Mutating an antibody Fv against a mycobacterial plasmid stabilization protein

The target is a plasmid stabilization protein from Mycobacteriaceae: MALAFHPEAAQRWTSLCSSTQPYERAVREAVAAVLRRLDSDPQRHRVGAIQFTTTPTVWAQTVAVDEGADWVIIWTVDNATEIRILRIEPAPSL

The starting binder is an antibody Fv: VH: QITLKESGPTLVKPTQTLTLTCTVSGFSLSSYLVNWIRQPPGKALEWLGVILYDGSPHYNAAFMSRLTITKDNSKNQVVLTMNNMDPVDTATYYCARLYVGPFFFRLDYWGQGTLVTVSS VL: DIQMTQSPSSLSASVGDRVTITCKASQDISNNLAWYQQKPGKAPKLLIYDASKRHTGVPDRFSGSGYGTDFTFTISSLQPEDIATYFCQQTYFLRFTFGQGTKLEIK

Predicted complex (target, then binder):
């Protein structure tokens, strides 16, 4: 099962990977840990994730970053052939 | 069927502005990123910058005061503008498609390149 | 910026030889490394990504290994068509940087 980005997620990831600001680099590392888990053990992608029964079904995992807002990673699975990262974004505040 | 092609002048005088156009085919600029990379004769490749999906650019800090990268999705074109050219800027200029993955960026399709010579 | 240092800068070998090229990153880049082949007058061609994965259509004789800062590219049995310059590239930080290249010639 391959791991791929939807254009919106790819744009965010590219921006995080180009930043020199300490907060955004911390976000990058926290997000990278989730992406590494999804890439290395794709059959267990649901572990630690919240499922949404949308069309298509999506899963989400929040990541905590010490100095700022939490972030969320949202993905879907295409017939067990691909995990597609749909969004990487700051979690909504209250 | 995926192609990128650089076009523009091959000779530029010092202090002039270089404008290069990358015309793409076989993929959409709304779905893939395009980078500019150059290679001085006999030297390493130098990444210049990338234009993101929303049209915002990211530049190599060493060049950012002189670079502008823009795109027009409807024309399948990405344009590089580099001000105040100097003989040290003589290089082959490439545009290349960037595949964005979670742990890897791949410059998977490259244009043939265009040699730009900067001399009086 | 992350500096990429290749060695050797040039190499001469015979058809059938095993060829090894190394690349060192100035900081830990995990497995975020690519290898490219560039023939004279042509654009670079991607061979290896993620340090060890072959890109589609790349022959089995090309391989890569490494993690962290030290990476190795290997041609298991050199062929005449492998005359080229080979570059590493870090893919960890978007301001991509490339090794200075290794020019490979055949005796």
């Amino acid at each position: 099962m391959a791991l791929a980005f939807h254009p919106e997620a790819a744009q965010r990831w590219t921006s995080l990977c180009s930043s020199t600001q300490p907060y955004e680099r911390a976000v990058r590392e926290a997000v990278a840990a989730v992406l590494r888990r999804l890439d290395s053990d794709p059959q267990r992608h649901r572990v630690g994730a919240i499922q949404f029964t949308t069309t298509p079904t999506v899963w989400a995992q929040t990541v905590a970053v010490d100095e700022g807002a939490d972030w969320v990673i949202i993905w879907t699975v295409d017939n067990a052939t691909e995990i597609r990262i749909l969004r990487i974004e700051p979690a909504p505040s209250l | 069927q995926i192609t990128l092609k650089e076009s523009g002048p091959t000779l530029v005088k010092p202090t002039q502005t270089l404008t290069l156009t990358c015309t793409v085919s076989g993929f959409s600029l709304s779905s893939y990123l395009v980078n500019w990379i150059r290679q001085p004769p006999g030297k390493a490749l130098e990444w210049l910058g990338v234009i993101l999906y929303d049209g915002s650019p990211h530049y190599n800090a060493a060049f950012m005061s002189r670079l502008t990268i823009t795109k027009d999705n409807s024309k399948n074109q990405v344009v590089l503008t580099m001000n105040n050219m100097d003989p040290v800027d003589t290089a082959t200029y490439y545009c290349a498609r960037l595949y964005v993955g979670p742990f890897f960026f791949r410059l998977d399709y490259w244009g043939q390149g265009t040699l730009v010579t900067v001399s009086s | 910026d992350i500096q990429m240092t290749q060695s050797p800068s040039s190499l001469s070998a015979s058809v059938g030889d095993r060829v090894t090229i190394t690349c060192k990153a100035s900081q830990d880049i995990s497995n975020n490394l690519a290898w490219y082949q560039q023939k004279p007058g042509k654009a670079p061609k991607l061979l290896i990504y993620d340090a060890s994965k072959r890109h589609t259509g790349v022959p089995d004789r090309f391989s890569g290994s490494g993690y962290g800062t030290d990476f190795t590219f290997t041609i298991s049995s050199l062929q005449p068509e492998d005359i080229a310059t080979y570059f590493c590239q870090q893919t960890y930080f978007l301001r991509f940087t490339f090794g200075q290249g290794t020019k490979l010639e055949i005796k």

The site is mostly helical. One face runs from A10 to S18 and meets CDR-H2, CDR-H3 and CDR-L3. CDR-H3 also reaches strand residues L3 and F5 and helical residues L35, R36 and D39, while CDR-L3 meets the charged pair R28 and E29.

Binder residues carry a VH or VL label, and unlabelled residues belong to the target. Numbering is sequential along each chain and follows no antibody scheme. All structures and outcomes here are computed rather than measured, and real binding may differ. Each variant is built on the best design so far, called the baseline, and compared with it.

For this binder, VH V100->I is predicted to hinder binding. The CDR-H3 valine rests against F5 and A10, whereas the isoleucine variant cannot be placed reliably on the target. Isoleucine is also hydrophobic and only one carbon larger, which suggests there is little spare room. Valine stays.

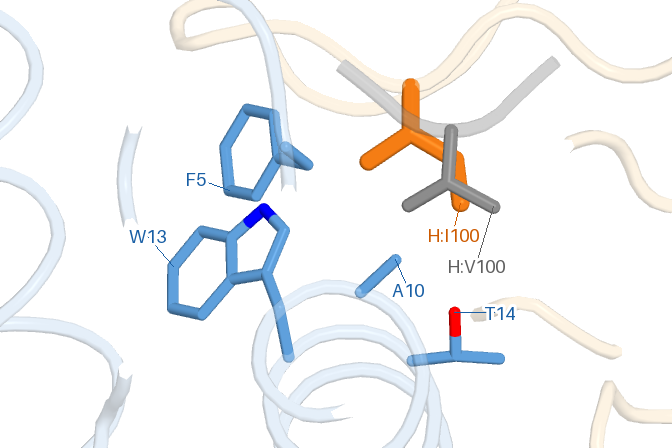
VH V100->I, with the old side chain in gray, the new one in orange and target residues F5, A10, W13 and T14 in blue. The close-ups each come from a single predicted structure, whose polar contacts are dashed; the description keeps to bonds found in a majority of the models.

Following VH L33->G/F105->S, the binder is expected to hold the target far less tightly. VH F105 in CDR-H3 covers W13, T14 and C17, and VH L33 in CDR-H1 grazes T14. With both replaced, no dependable binding arrangement emerges. Lost hydrophobic bulk is a likely cause, though neither mutation can be singled out, and both are dropped.

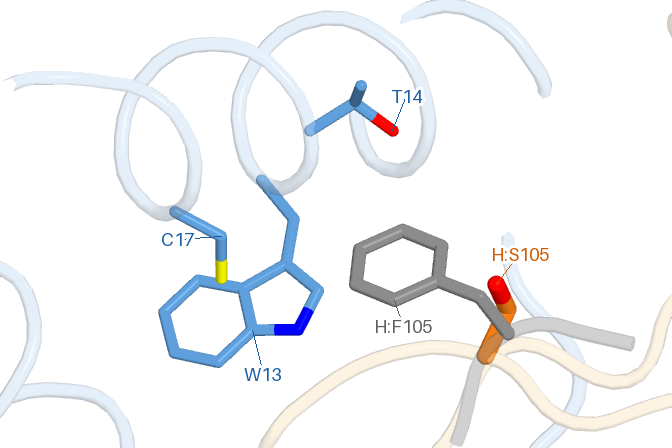
VH F105->S beside target residues W13, T14 and C17.

Introduced into CDR-H3, VH G101->S improves the predicted affinity. Glycine and serine both only brush F5 and W13, so the contacts do not explain the gain. Serine allows fewer backbone conformations and may steady the loop. This variant becomes the baseline.

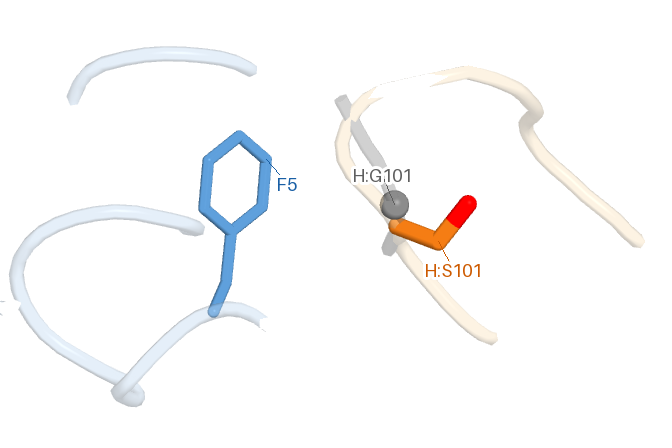
VH G101->S beside target residue F5.

For the VH H58->V variant, the modelled interface binds about the same. The CDR-H2 histidine hydrogen-bonds to S15 and S18, while valine, whose side chain cannot form such bonds, just reaches S18. Those bonds apparently add little, perhaps because water serves the serines equally well. The baseline keeps histidine.

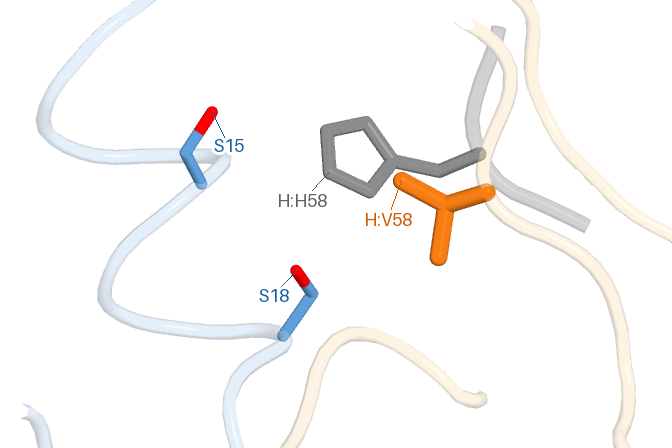
VH H58->V with target residues S15 and S18.

Against the baseline, the VL F93->S variant roughly ties on predicted affinity. The CDR-L3 phenylalanine lies along S18, S19 and T20, whereas serine only skims C17 and R28. Elsewhere, VH V100 gains contact with T14, while VH Y53 leaves P7 and VH H58 leaves S15. The rearrangement brings no clear benefit and the mutation is not kept.

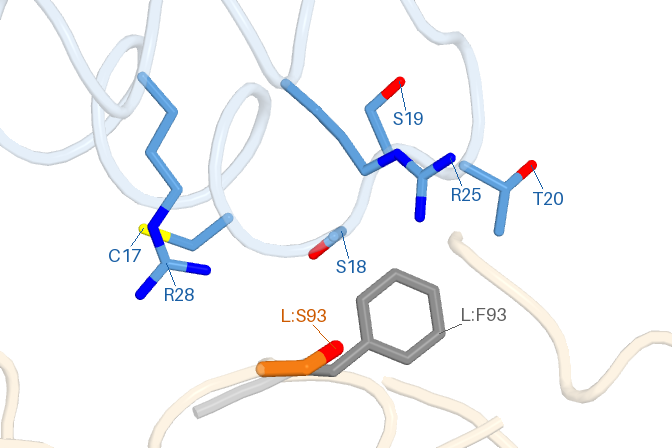
VL F93->S with target residues C17, S18, S19, T20, R25 and R28.

For this binder, VH V100->Y is predicted to hinder binding severely. Valine's fit against F5 and A10 gives way to a complex too uncertain to interpret. Isoleucine and tyrosine both fare worse here, the larger one by more, which supports the idea of a size limit. Valine again stays.

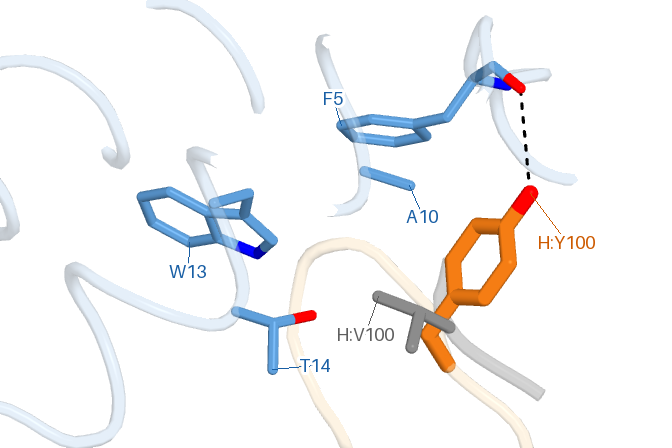
VH V100->Y among target residues F5, A10, W13 and T14.

Following VH F103->L/VL H55->Y, the binder is expected to grip the target far more tightly. In CDR-H3, leucine keeps phenylalanine's contacts with L3, L35 and D39 but gives up R36. VH P102 now reaches L35 and VL Y92 settles against E29, while VH Y53 loses P7 and VH H58 loses S15. The smaller leucine may seat the loop better. VL position 55, in CDR-L2, makes no lasting target contact with either side chain, but it could act indirectly, so the credit belongs to the pair. Both mutations enter the baseline.

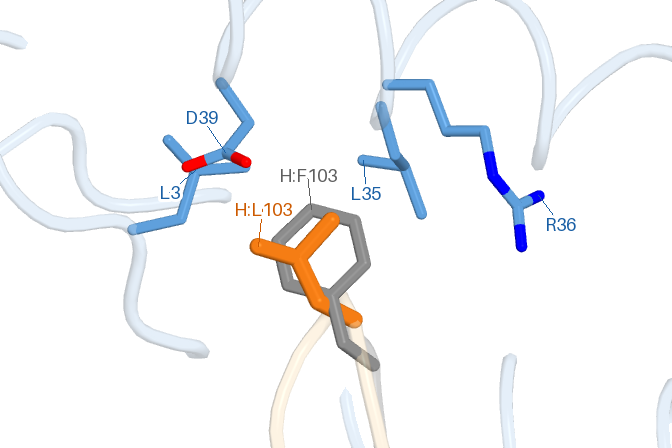
VH F103->L with target residues L3, L35, R36 and D39.

Introduced into this baseline, VH P102->I badly compromises the predicted affinity. The CDR-H3 proline nestles among L3, A4, F5, L35 and I85, and the isoleucine variant finds no trustworthy position on the target. Hydrophobic character alone seems insufficient, and proline's compact ring and restricted backbone probably matter. Proline is retained.

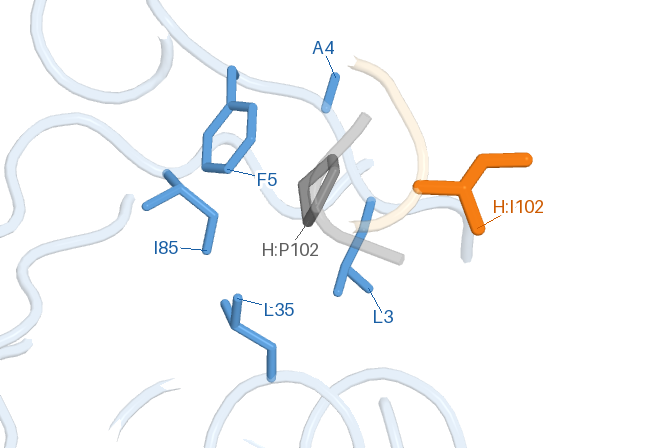
VH P102->I laid onto the baseline's pose, with target residues L3, A4, F5, L35 and I85.

For the VH H58->T variant, the interface is computed to bind much as before. Histidine leans on S18 in this baseline, and threonine touches it only lightly. VL R95 gains a hydrogen bond to the S18 backbone, which may compensate. The baseline is unchanged.

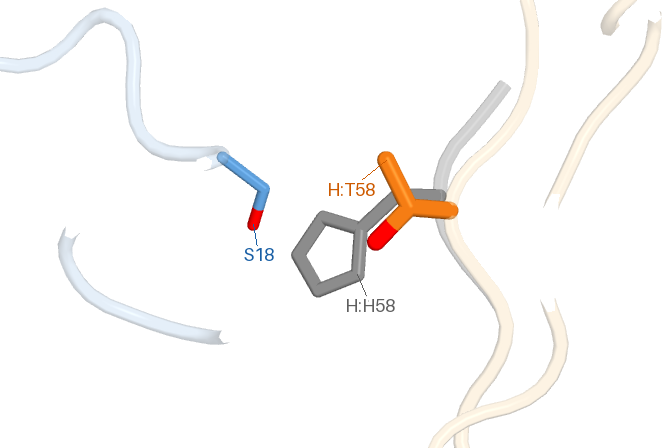
VH H58->T beside target residue S18.

Against the baseline, the VH D54->I/VL Y92->R variant comes out about level on predicted affinity. In CDR-H2, isoleucine still touches Q11 but forfeits aspartate's hydrogen bonds to it. In CDR-L3, arginine keeps tyrosine's packing and backbone hydrogen bond with R28, and forms a salt bridge with E29 in place of a hydrogen bond. It also brings positive charge close to R28 and R36. Nearby, VL F93 meets R28 and VL R95 approaches the like-charged R25. Gains and penalties may cancel, and neither mutation is kept.

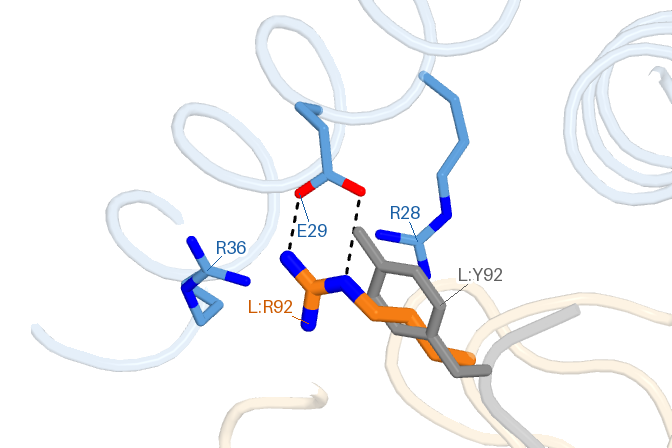
VL Y92->R with target residues R28, E29 and R36.

For this binder, VH L33->E is predicted to hinder binding greatly. Leucine now sits against T14, whereas glutamate makes no consistent target contact. VH Y53 shifts from A10 toward P7 and E8, and both it and VH D54 lose their backbone hydrogen bonds with Q11. A charge in place of leucine appears to disturb the neighbouring CDR-H2 as well as the local packing. Leucine stays.

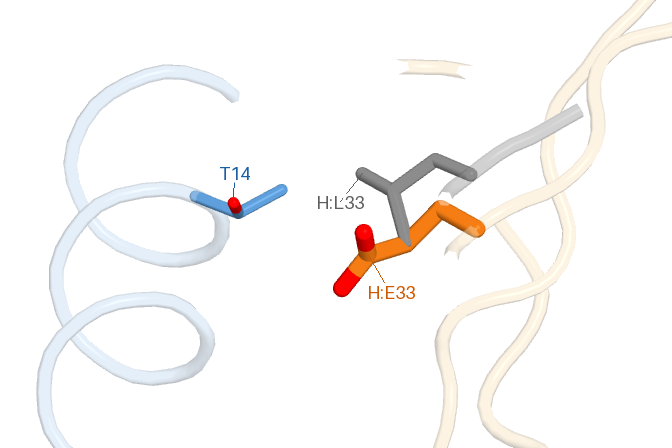
VH L33->E beside target residue T14.

Following VH P102->N, the binder is expected to bind far less tightly. Proline's contacts with L3, A4, F5, L35 and I85 are replaced by no well-defined interface. A polar amide is a poor match for this nonpolar patch, but since isoleucine also fares badly, losing proline's shape is the likelier shared cause. The mutation is discarded.

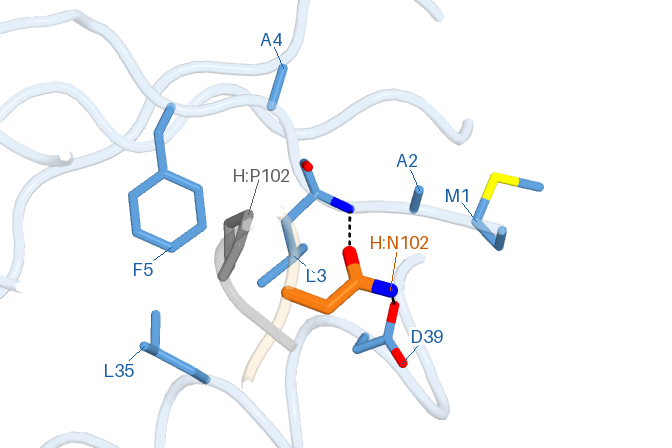
VH P102->N with target residues including L3, A4, F5, L35 and D39.

Introduced into the current baseline, VL F93->S gives an improved predicted affinity. Phenylalanine here rests on R25, no longer along S18 to T20. Serine merely brushes C17, but VL R95 gains contact with S18, so removing the ring may let CDR-L3 settle against the helix. The same mutation is neutral before VH F103->L/VL H55->Y, which shows why a tie is worth retesting once the background changes. Serine joins the baseline.

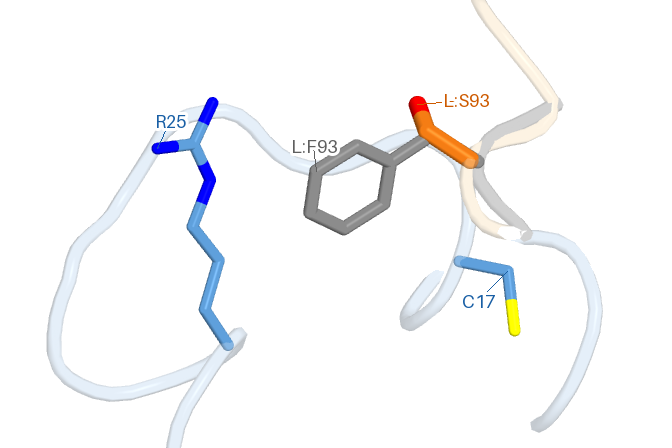
VL F93->S with target residues C17 and R25.

For the VH Y53->M/D54->Y variant, the modelled interface binds far worse. Methionine keeps the A10 contact and the backbone hydrogen bond with Q11, but its packing moves from Q11 to P7. The new tyrosine touches Q11 and E8 and hydrogen-bonds to E8, at the cost of aspartate's bonds to Q11. VH L52 also loses S15, and VH L103 loses L3 and L35, suggesting that the pair unseats more than CDR-H2. Neither is carried forward.

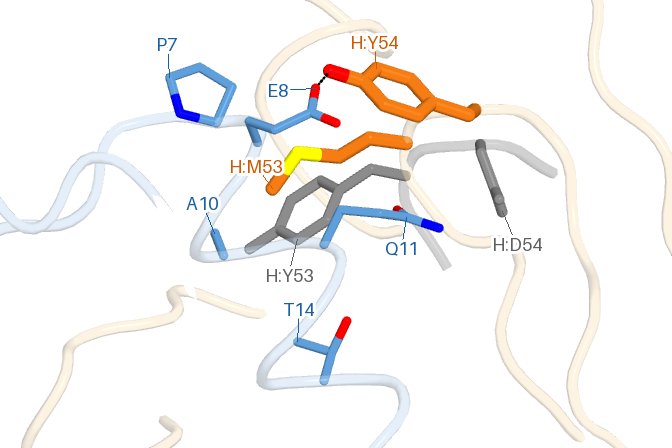
VH Y53->M/D54->Y with target residues P7, E8, A10, Q11 and T14.

Against the updated baseline, VH H58->T again roughly ties on predicted affinity. Threonine contacts S18 as histidine does, while VL R95 loses its contact with that serine. With valine also neutral earlier, this position looks tolerant. Histidine remains.

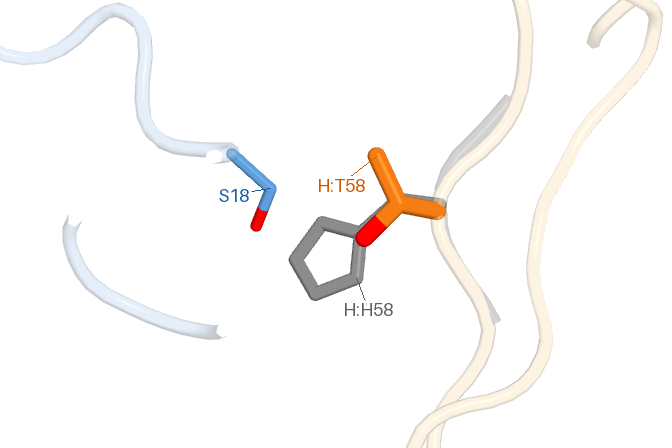
VH H58->T next to target residue S18.

For this binder, VL S93->N is predicted to be about binding-neutral. Both small polar side chains only graze C17. VL Y92 loses its packing against E29 and VL R95 moves near the positive R25, with no clear net cost. Serine stays.

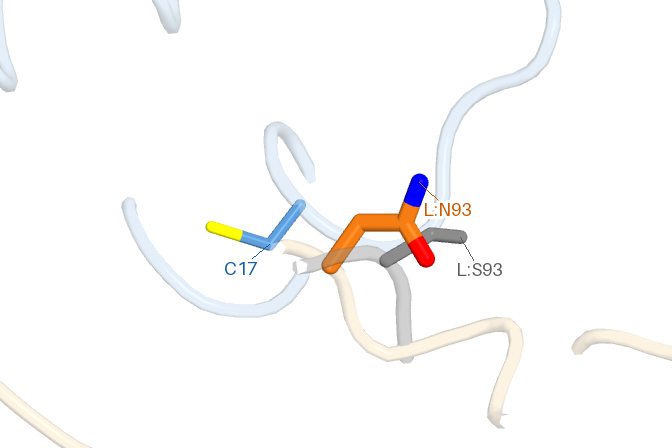
VL S93->N beside target residue C17.

Following VL S93->R/L94->R, the binder is expected to hold the target far less tightly. VL S93 hardly meets the target, but VL L94 lies against T14, C17 and S18 and shares a backbone-to-backbone hydrogen bond with C17. The double mutant has no reliably modelled placement. Lost leucine packing, added bulk and repulsion from R28 could all contribute, and the two mutations cannot be separated. The baseline stands.

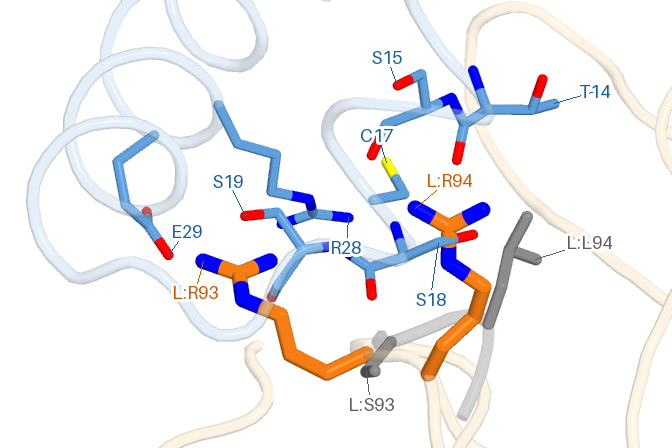
VL S93->R/L94->R laid onto the baseline's pose, with target residues including T14, C17, S18, R28 and E29.

The best design carries VH G101->S/F103->L and VL H55->Y/F93->S. It is predicted to bind far better than the start, with a confidently modelled interface. Its sequence is: VH: QITLKESGPTLVKPTQTLTLTCTVSGFSLSSYLVNWIRQPPGKALEWLGVILYDGSPHYNAAFMSRLTITKDNSKNQVVLTMNNMDPVDTATYYCARLYVSPLFFRLDYWGQGTLVTVSS VL: DIQMTQSPSSLSASVGDRVTITCKASQDISNNLAWYQQKPGKAPKLLIYDASKRYTGVPDRFSGSGYGTDFTFTISSLQPEDIATYFCQQTYSLRFTFGQGTKLEIK

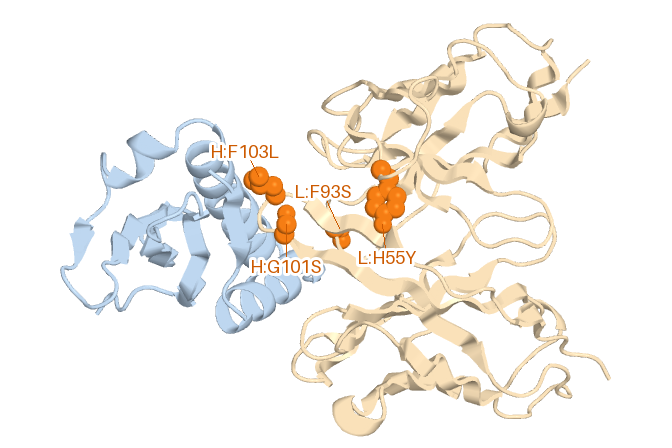
The final complex, with the target in pale blue, the binder in pale orange and the side chains that differ from the start as orange spheres.

Against this target, the predictions favor a closely fitted, hydrophobic CDR-H3. They prefer valine to larger side chains at VH 100 against F5, and proline at VH 102 against L3, A4, F5 and L35. Serine is preferred to glycine at VH 101. Leucine at VH 103 is favored together with tyrosine at VL 55, and the aromatic VH F105 over W13 and C17 is worth keeping, although the evidence for these comes from paired mutations.

Along the helix, the predictions favor nonpolar VH L33 against T14, VH Y53 and VH D54 at Q11, and VL L94 against C17, with VL Y92 reaching R28 and E29. VL 93 is best small and polar in the final background, while VH 58 accepts histidine, valine or threonine. The changes to avoid are enlarging VH V100, replacing VH P102, putting a negative charge at VH 33, stripping the bulk from VH 33 and 105 together, pairing methionine with tyrosine at VH 53 and 54, and placing two arginines at VL 93 and 94.